# Designing a nanobody against an Agenet domain-containing protein

The target is an Agenet domain-containing protein from Mesangiospermae.

Target sequence, possibly a single domain: MGFSRGDLVEVVSKEDGFLGSYYEAIVVCQPLKKDYIVQYKTLLKDDQSDPLTEFVTHSELRPVPPEIPVSRFNLNDQVDAFGNDGWWVGRITGKIGSRYFVYFECSGDECGYFISDLRVHQDWIDGKWVCSK

Starting nanobody, numbered sequentially like the target: QVQLVETGGGLVQAGGSLRLSCAASGNIFGIAIMGWFRQAPGKQRELVAAINDNGRIRYADSVKGRFTISRDNTKGSVYLQMNSLKPEDTAVYYCAAFWILNVEDDRTYWGRGTQVTVSS

Structure prediction before any mutation:
């Protein structure tokens, strides 16, 4: 039903500027029935001193998705690309050499990634992992 | 050890405004998150608004657009501007500070609360 202290989770932001991102965090405590405090694994305070902590609701958390091993991605596959300490949802638009190019609808950017910085995109819906087509 | 003192509660007519203030004293440098919570009679305590060190803010859906939280990290103070008050906002409002050294060493501090009563 919920998360416990020490659980590794991803924060799923619904805020502008973070839409389409997942940031790994560790649950610190649960001050209210549906609310948690998390500490981000790599996202830091503005002064770069310490990991950032945040008050979040249950609906903004999900477990870390299971690994889905793939040897390659195809055109238009939905992926998460790792950058800026988080995972960002995008679609494969091409490949040149060992780099896949990923288009991010929220920003309009397109960037190249090695397969080691990509993962199959999954949604956490009603307690279940769902892959997009 | 952190102590929290709320001020600014009272009686106000529907549509009115109040501003709550909370001052933290003691070991304030470990306070990572401050917030306002409320509890109406017969109900569970609920979040009103919270703000972290980077200024990221969370509001309960029921207060979005009407309430504004702000924080002065150097003073250890947090404020709640409450506009367009409704009778259902009637509750004891608690200031909270979440002191966090690391994942295994955290403390939650609550103020004594301040009564807000909104009459129709």
């Amino acid at each position: 039903m919920g998360f416990s202290r020490g659980d590794l989770v991803e924060v799923v932001s619904k805020e502008d500027g973070f839409l389409g991102s997942y940031y790994e965090a560790i649950v610190v405590c649960q001050p209210l029935k549906k609310d948690y405090i998390v500490q981000y694994k790599t996202l830091l305070k503005d002064d770069q001193s310490d990991p950032l902590t945040e008050f979040v609701t249950h609906s903004e958390l999900r477990p870390v998705p299971p690994e889905i091993p793939v040897s390659r991605f195809n055109l238009n596959d939905q992926v998460d690309a790792f950058g800026n300490d988080g995972w960002w949802v995008g679609r494969i638009t091409g490949k040149i050499g060992s780099r896949y190019f990923v288009y991010f609808e929220c920003s309009g950017d397109e960037c190249g990634y090695f397969i080691s910085d990509l993962r199959v995109h999954q949604d956490w819906i009603d307690g279940k992992w769902v892959c997009s087509k | 050890q952190v102590q929290l003192v709320e001020t600014g509660g009272g009686l106000v007519q529907a549509g009115g405004s109040l501003r709550l203030s909370c001052a933290a004293s003691g070991n304030i440098f470990g306070i990572a998150i401050m917030g306002w919570f409320r509890q109406a009679p017969g109900k569970q305590r609920e979040l009103v608004a919270a703000i972290n060190d980077n200024g990221r803010i969370r509001y309960a859906d029921s207060v979005k657009g009407r309430f504004t939280i702000s924080r002065d990290n150097t003073k250890g103070s947090v404020y709640l501007q409450m506009n367009s008050l409704k009778p259902e906002d009637t509750a004891v409002y608690y200031c909270a500070a979440f002191w966090i050294l690391n994942v295994e060493d955290d403390r939650t501090y609550w103020g004594r609360g301040t009564q807000v009563t909104v009459s129709s």

All structures and outcomes here are computed predictions, and none is a laboratory measurement.

## Step 1: N52K

Asn52, in the binder's CDR2, hydrogen-bonds to the backbone of target Thr53. With lysine there, the design scores far below the parent, the best design so far, and is dropped. No reliable binding arrangement emerges. A long, charged side chain probably cannot reproduce asparagine's short reach to the backbone.

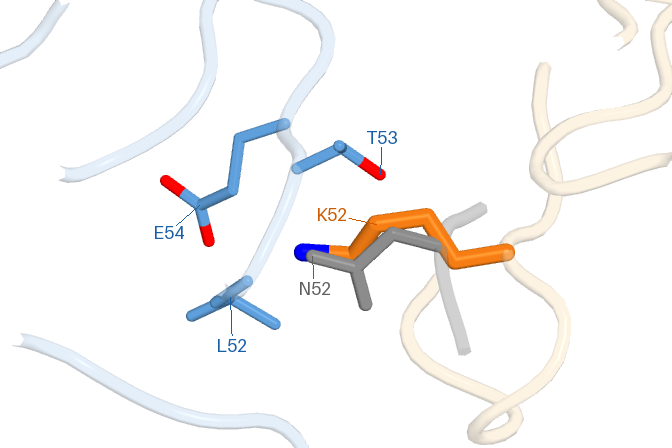
N52K beside target Leu52, Thr53 and Glu54, with the old side chain gray, the new one orange and the target blue. Here and below, any dashes link polar atoms that lie close in one sampled model; only those that persist from model to model count as bonds in the text.

## Step 2: A32Y

Ala32 in CDR1 only grazes target Thr53. The tyrosine version is inferior by the score and is set aside. Tyr32 does pack against Thr53, but binder Ile100 loses that same residue, and binder Val103 leaves target Ile26. The large ring may gain its contact by displacing CDR3.

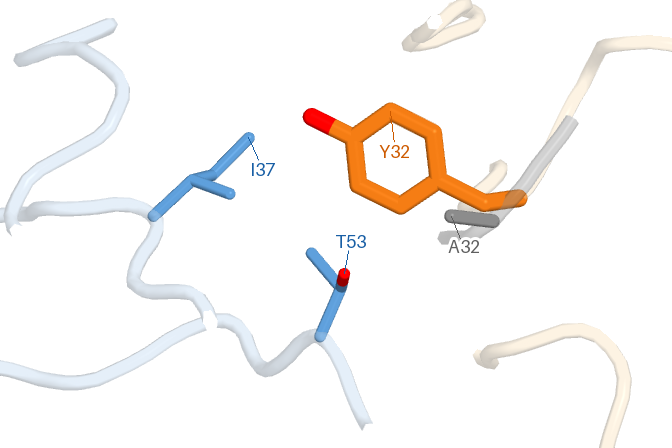
A32Y with target Ile37 and Thr53.

## Step 3: I33Y, A50G and V103D

Ile33 in CDR1 lies against target Ile37, Thr53, Glu54 and Phe55, and Ala50 in CDR2 also meets Phe55. Val103 in CDR3 packs on target Ile26 and makes a backbone hydrogen bond to target Arg5.

The combination scores far below the parent, which stays. The model cannot place it with confidence. Added bulk, a lost methyl group or a charge beside Ile26 could each spoil hydrophobic packing.

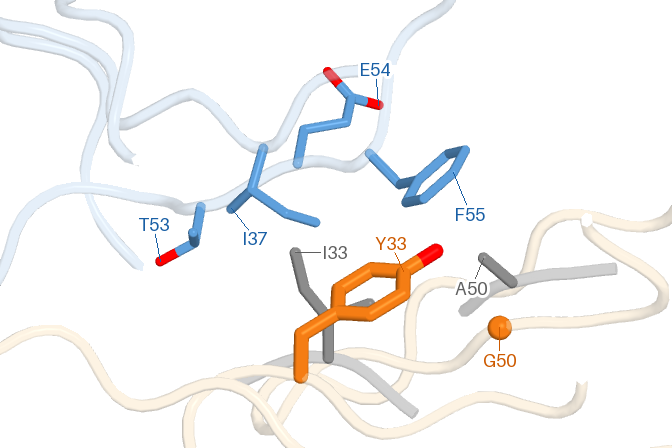
I33Y and A50G with target Ile37, Thr53, Glu54 and Phe55.

## Step 4: N54V

Asn54 in CDR2 touches target Lys45, Asp46 and Leu52, hydrogen-bonding to the Asp46 backbone. Valine scores above it, and this design becomes the parent. Val54 keeps only the Lys45 contact, so the hydrogen bond appears dispensable. Valine may suit the hydrocarbon stem of lysine, though the contacts alone do not explain the gain.

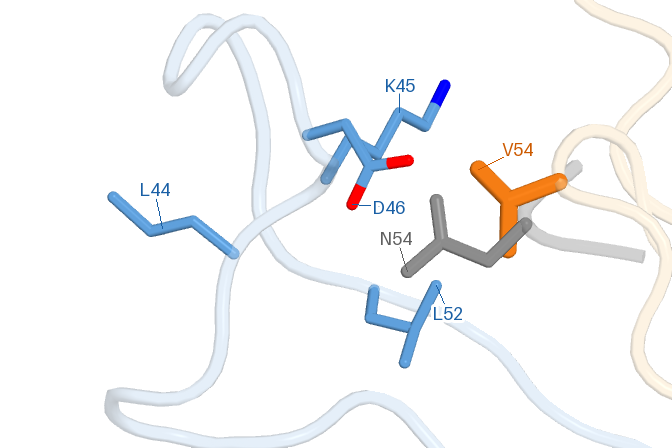
N54V with target Leu44, Lys45, Asp46 and Leu52.

## Step 5: A50R, D53E and F98W

Binder Ala50 touches target Phe55, and Asp53 in CDR2 forms a salt bridge with target Lys45. Phe98 in CDR3 rests on target Pro31, Ile37 and Phe55. By the score, the variant is greatly inferior, and it is discarded. Its placement is uncertain. Every swap adds size, so crowding is plausible, but none can be singled out.

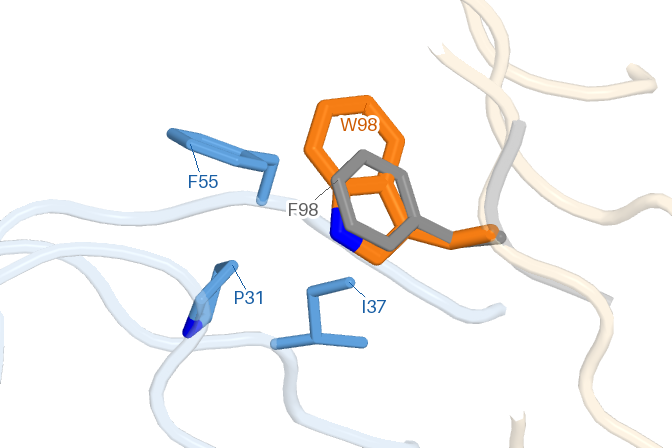
F98W with target Pro31, Ile37 and Phe55.

## Step 6: R107K

Arg107 in CDR3 has no lasting contact with the target. The swap scores about level with the parent and is not adopted. Lys107 also stays clear, while binder Ile100 picks up target Ile37. Keeping the same charge away from the interface would be expected to matter little.

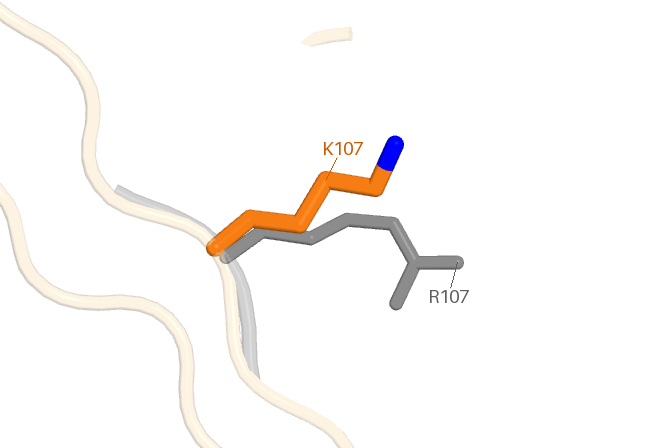
R107K, with no target residue near enough to draw.

## Step 7: F98W, I100L and D106R

In CDR3, Phe98 contacts target Pro31, Ile37 and Phe55, and Ile100 contacts target Val28. Asp106 also meets Val28 and forms a salt bridge with target Arg5. Together the swaps score below the parent and are left behind.

Trp98 loses Phe55, Leu100 adds target Thr53, and binder Val103 loses target Gln39. Arg106 packs along target Arg5, Val28 and Cys29 and hydrogen-bonds to the Val28 backbone, but it brings positive charge close to Arg5. Repulsion may outweigh the new contacts, although the other swaps could contribute.

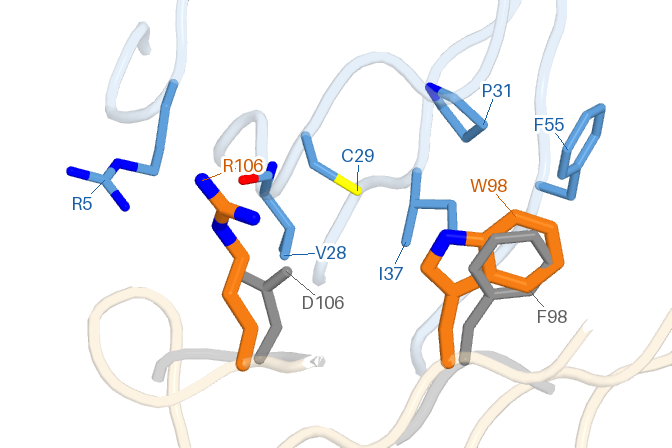
D106R and F98W with target Arg5, Val28, Cys29, Pro31, Ile37 and Phe55.

## Step 8: A50M

Binder Ala50 sits against target Phe55. Methionine proves inferior by the score, so alanine stays. Met50 still touches Phe55, but binder Phe98 no longer does, and binder Val103 loses its backbone bond to target Arg5. There seems to be too little room for a longer side chain, even a hydrophobic one.

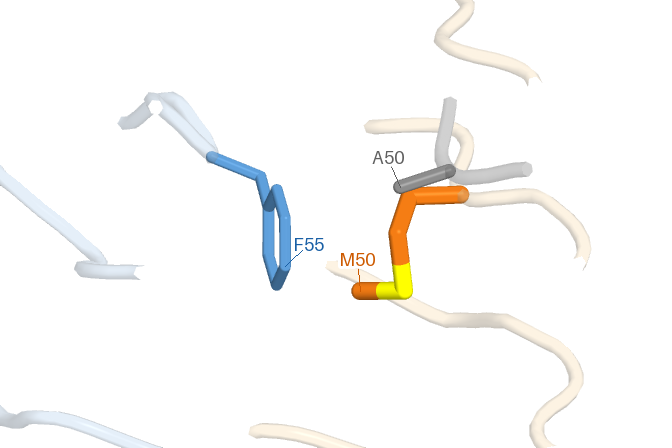
A50M with target Phe55.

## Step 9: G30Y, D106T and R107K

Gly30 in CDR1 and Arg107 in CDR3 make no steady target contact, while binder Asp106 pairs with target Arg5 and touches Val28. This design scores above the parent, and all three swaps carry forward.

Tyr30 and Lys107 remain off the target, Thr106 only brushes Arg5 and Val28, and binder Phe98 slips off target Phe55. These contacts do not account for the improvement. R107K was neutral alone, which points tentatively to the other swaps, perhaps through loop shape.

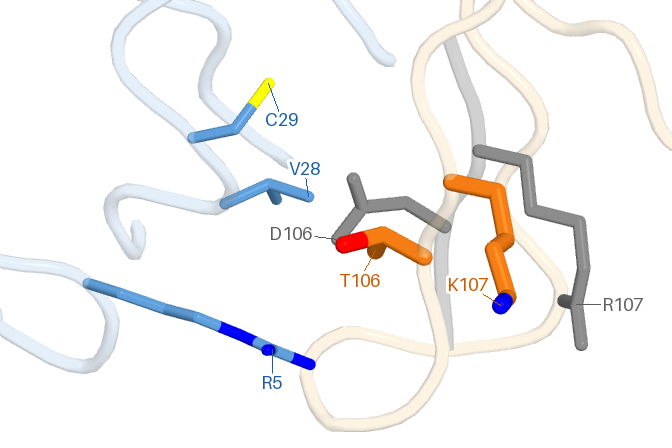
D106T and R107K with target Arg5, Val28 and Cys29.

## Step 10: F98I and E104T

Binder Phe98 now rests on target Pro31 and Ile37, and Glu104 in CDR3 makes a backbone hydrogen bond to target Arg5. The pair scores far below the parent and is rejected. No dependable complex is predicted. Isoleucine may fail to replace the flat ring, or threonine may bend the loop differently.

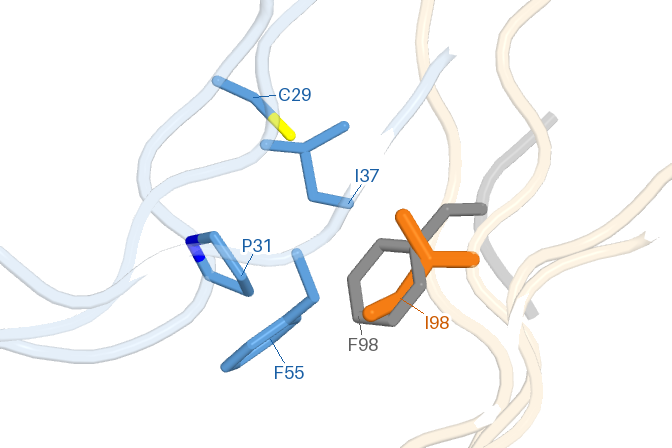
F98I with target Cys29, Pro31, Ile37 and Phe55.

## Step 11: I33M, F98Y and I100P

Binder Ile33 covers target Ile37, Thr53, Glu54 and Phe55, and Phe98 meets target Pro31 and Ile37. Binder Ile100 lightly touches target Val28, Ile37, Gln39 and Thr53.

The result is much inferior by the score, leaving the parent in place. The model finds no convincing fit. Methionine's flexibility, tyrosine's hydroxyl and proline's backbone constraint are all possible causes.

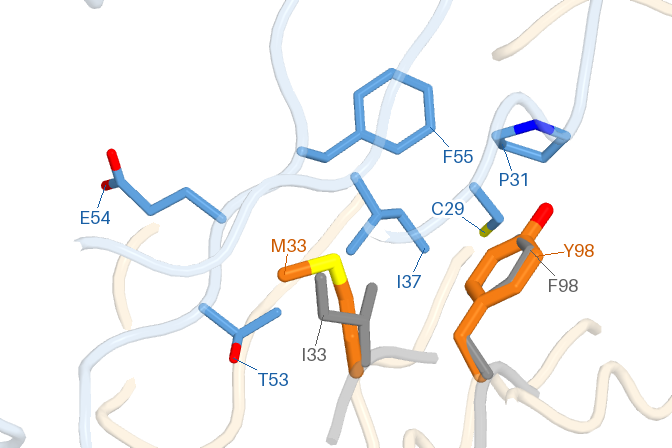
I33M and F98Y with target Cys29, Pro31, Ile37, Thr53, Glu54 and Phe55.

## Step 12: N52G and V103L

Binder Asn52 bonds to the backbone of target Thr53. Binder Val103 packs against target Ile26, Val28 and Gln39, with its backbone bonded to Arg5. The variant scores below the parent and is not kept.

Gly52 loses touch with the target, and Leu103 gives up Val28 while retaining the rest. Either loss could matter, though step 1 also suggests that Asn52 is worth preserving.

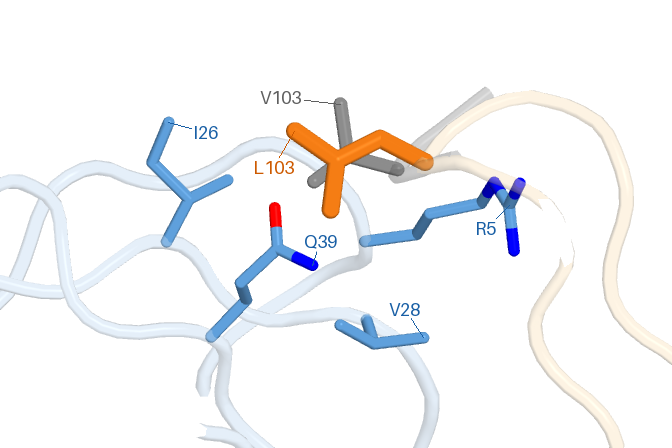
V103L with target Arg5, Ile26, Val28 and Gln39.

## Step 13: D53I, F98L and D105F

Binder Asp53 pairs with target Lys45, Phe98 lies on target Pro31 and Ile37, and Asp105 in CDR3 skims target Arg5. Scoring far below the parent, this design is abandoned. Its docking is unresolved. Removing acids near positive target residues may hurt, as may losing the aromatic ring at 98.

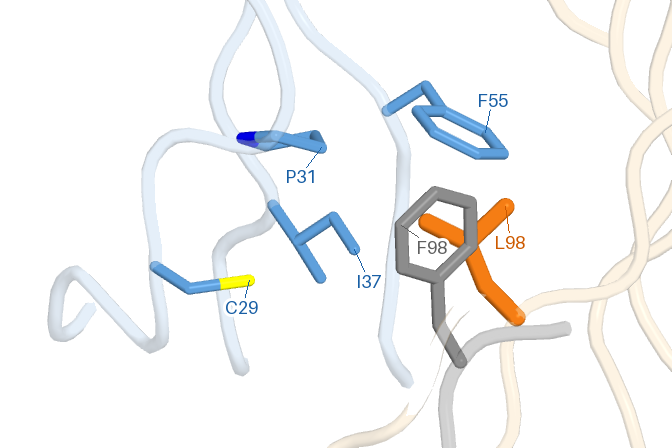
F98L with target Cys29, Pro31, Ile37 and Phe55.

## Step 14: R58Y and T108Y

Arg58 in CDR2 packs on target Phe55, hydrogen-bonds to its backbone and forms a salt bridge with target Glu60. Thr108 in CDR3 makes marginal contact with target Cys29. The double tyrosine is far inferior by the score, and the parent stands. No trustworthy pose results. Losing the charge opposite Glu60 is a plausible cause, but bulk at 108 cannot be excluded.

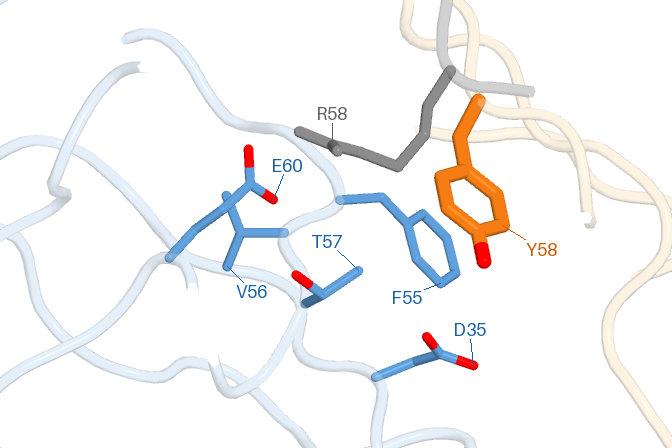
R58Y with target Asp35, Phe55, Val56, Thr57 and Glu60.

## Step 15: D53Q

Binder Asp53 makes the salt bridge to target Lys45. Glutamine scores far below it and is dropped. The model no longer settles on a complex. Because this swap stands alone, it suggests that the short acidic side chain matters, consistent with the glutamate and isoleucine variants in steps 5 and 13.

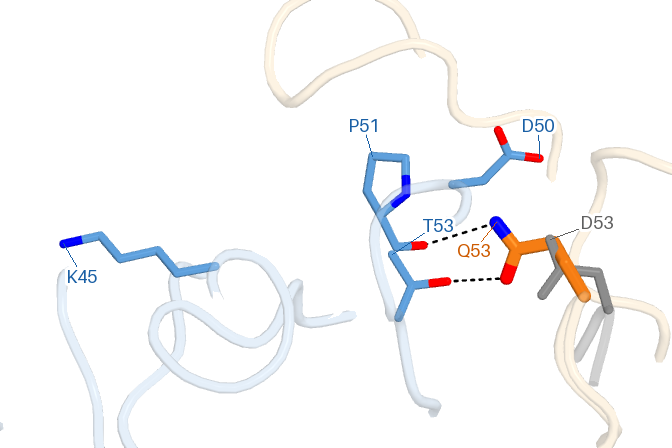
D53Q with target Lys45, Asp50, Pro51 and Thr53.

## Step 16: E104R

Binder Glu104 hydrogen-bonds to target Arg5 through its backbone. Arginine leaves the score essentially unchanged, and the parent is retained. Arg104 makes only glancing contact with Arg5. Tolerance of a charge reversal suggests that this side chain contributes little, making F98I the likelier problem in step 10.

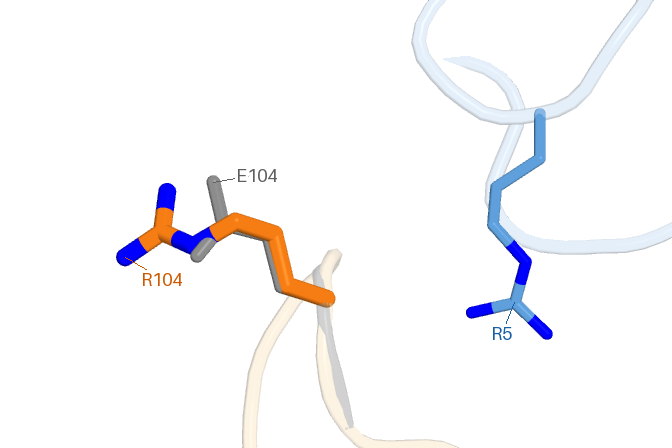
E104R with target Arg5.

## Step 17: A32I and R58K

Binder Ala32 now packs on target Thr53. Binder Arg58 contacts target Phe55, bonds to its backbone and pairs with target Glu60. The new design is superior by the score, and both swaps are kept.

Ile32 stays on Thr53, while Lys58 loses the backbone bond but preserves the Phe55 packing and the salt bridge. Binder Arg56 gains packing against target Glu54. Isoleucine may fit where tyrosine was too bulky, and lysine retains the charge, but their contributions cannot be separated.

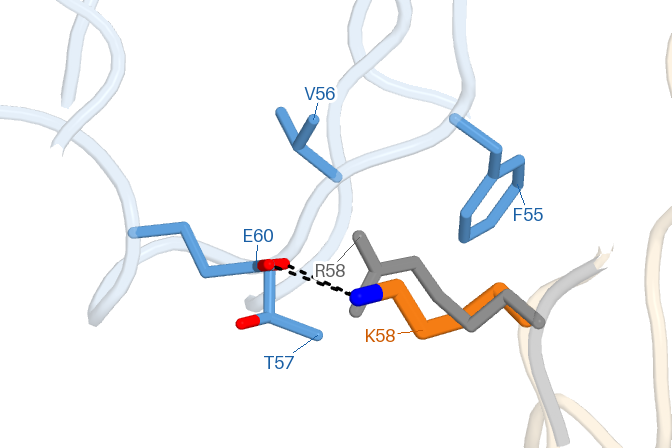
R58K with target Phe55, Val56, Thr57 and Glu60.

## What this target wants from a binder

The best design carries G30Y, A32I, N54V, R58K, D106T and R107K. It scores far above the start, with a confidently predicted interface.

Final sequence: QVQLVETGGGLVQAGGSLRLSCAASGNIFYIIIMGWFRQAPGKQRELVAAINDVGRIKYADSVKGRFTISRDNTKGSVYLQMNSLKPEDTAVYYCAAFWILNVEDTKTYWGRGTQVTVSS

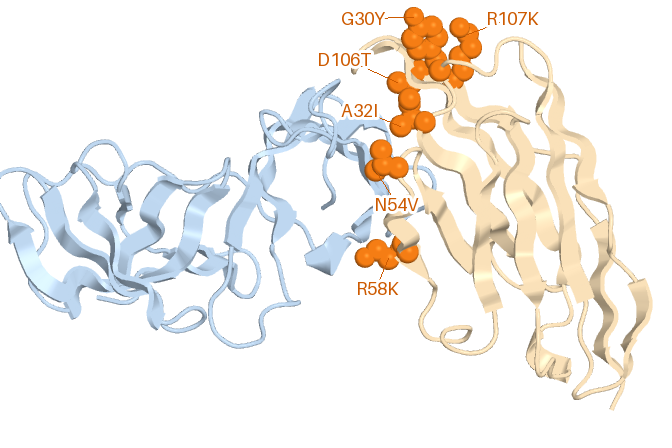
The final complex, with the target pale blue, the binder pale orange and side chains changed from the start as orange spheres.

The predictions favor close hydrophobic packing around target Phe55, Ile37, Pro31 and Leu32. The binder supplies Ile33, a small Ala50 and Phe98, supported by the untested framework residues Phe37, Arg45 and Leu47. Every design replacing Ile33 or Phe98 scores lower, though always alongside other swaps.

Around that patch, they favor binder Asn52 against the backbone of target Thr53, Asp53 opposite target Lys45, and a positive residue at 58 opposite target Glu60. Binder Arg56, never varied, pairs with target Glu54. Modest branched side chains suit binder positions 32 and 54. In CDR3, Ile100 and Val103 cover target Val28, with Val103 also reaching Ile26 and Gln39, while Thr106 ends up hydrogen-bonded to target Arg5, so an acid appears unnecessary there.

The predictions argue against enlarging binder Ala50, placing tyrosine at 32, or replacing Asn52 or Asp53, and more tentatively against arginine at 106. Binder positions 104 and 107 appear more forgiving.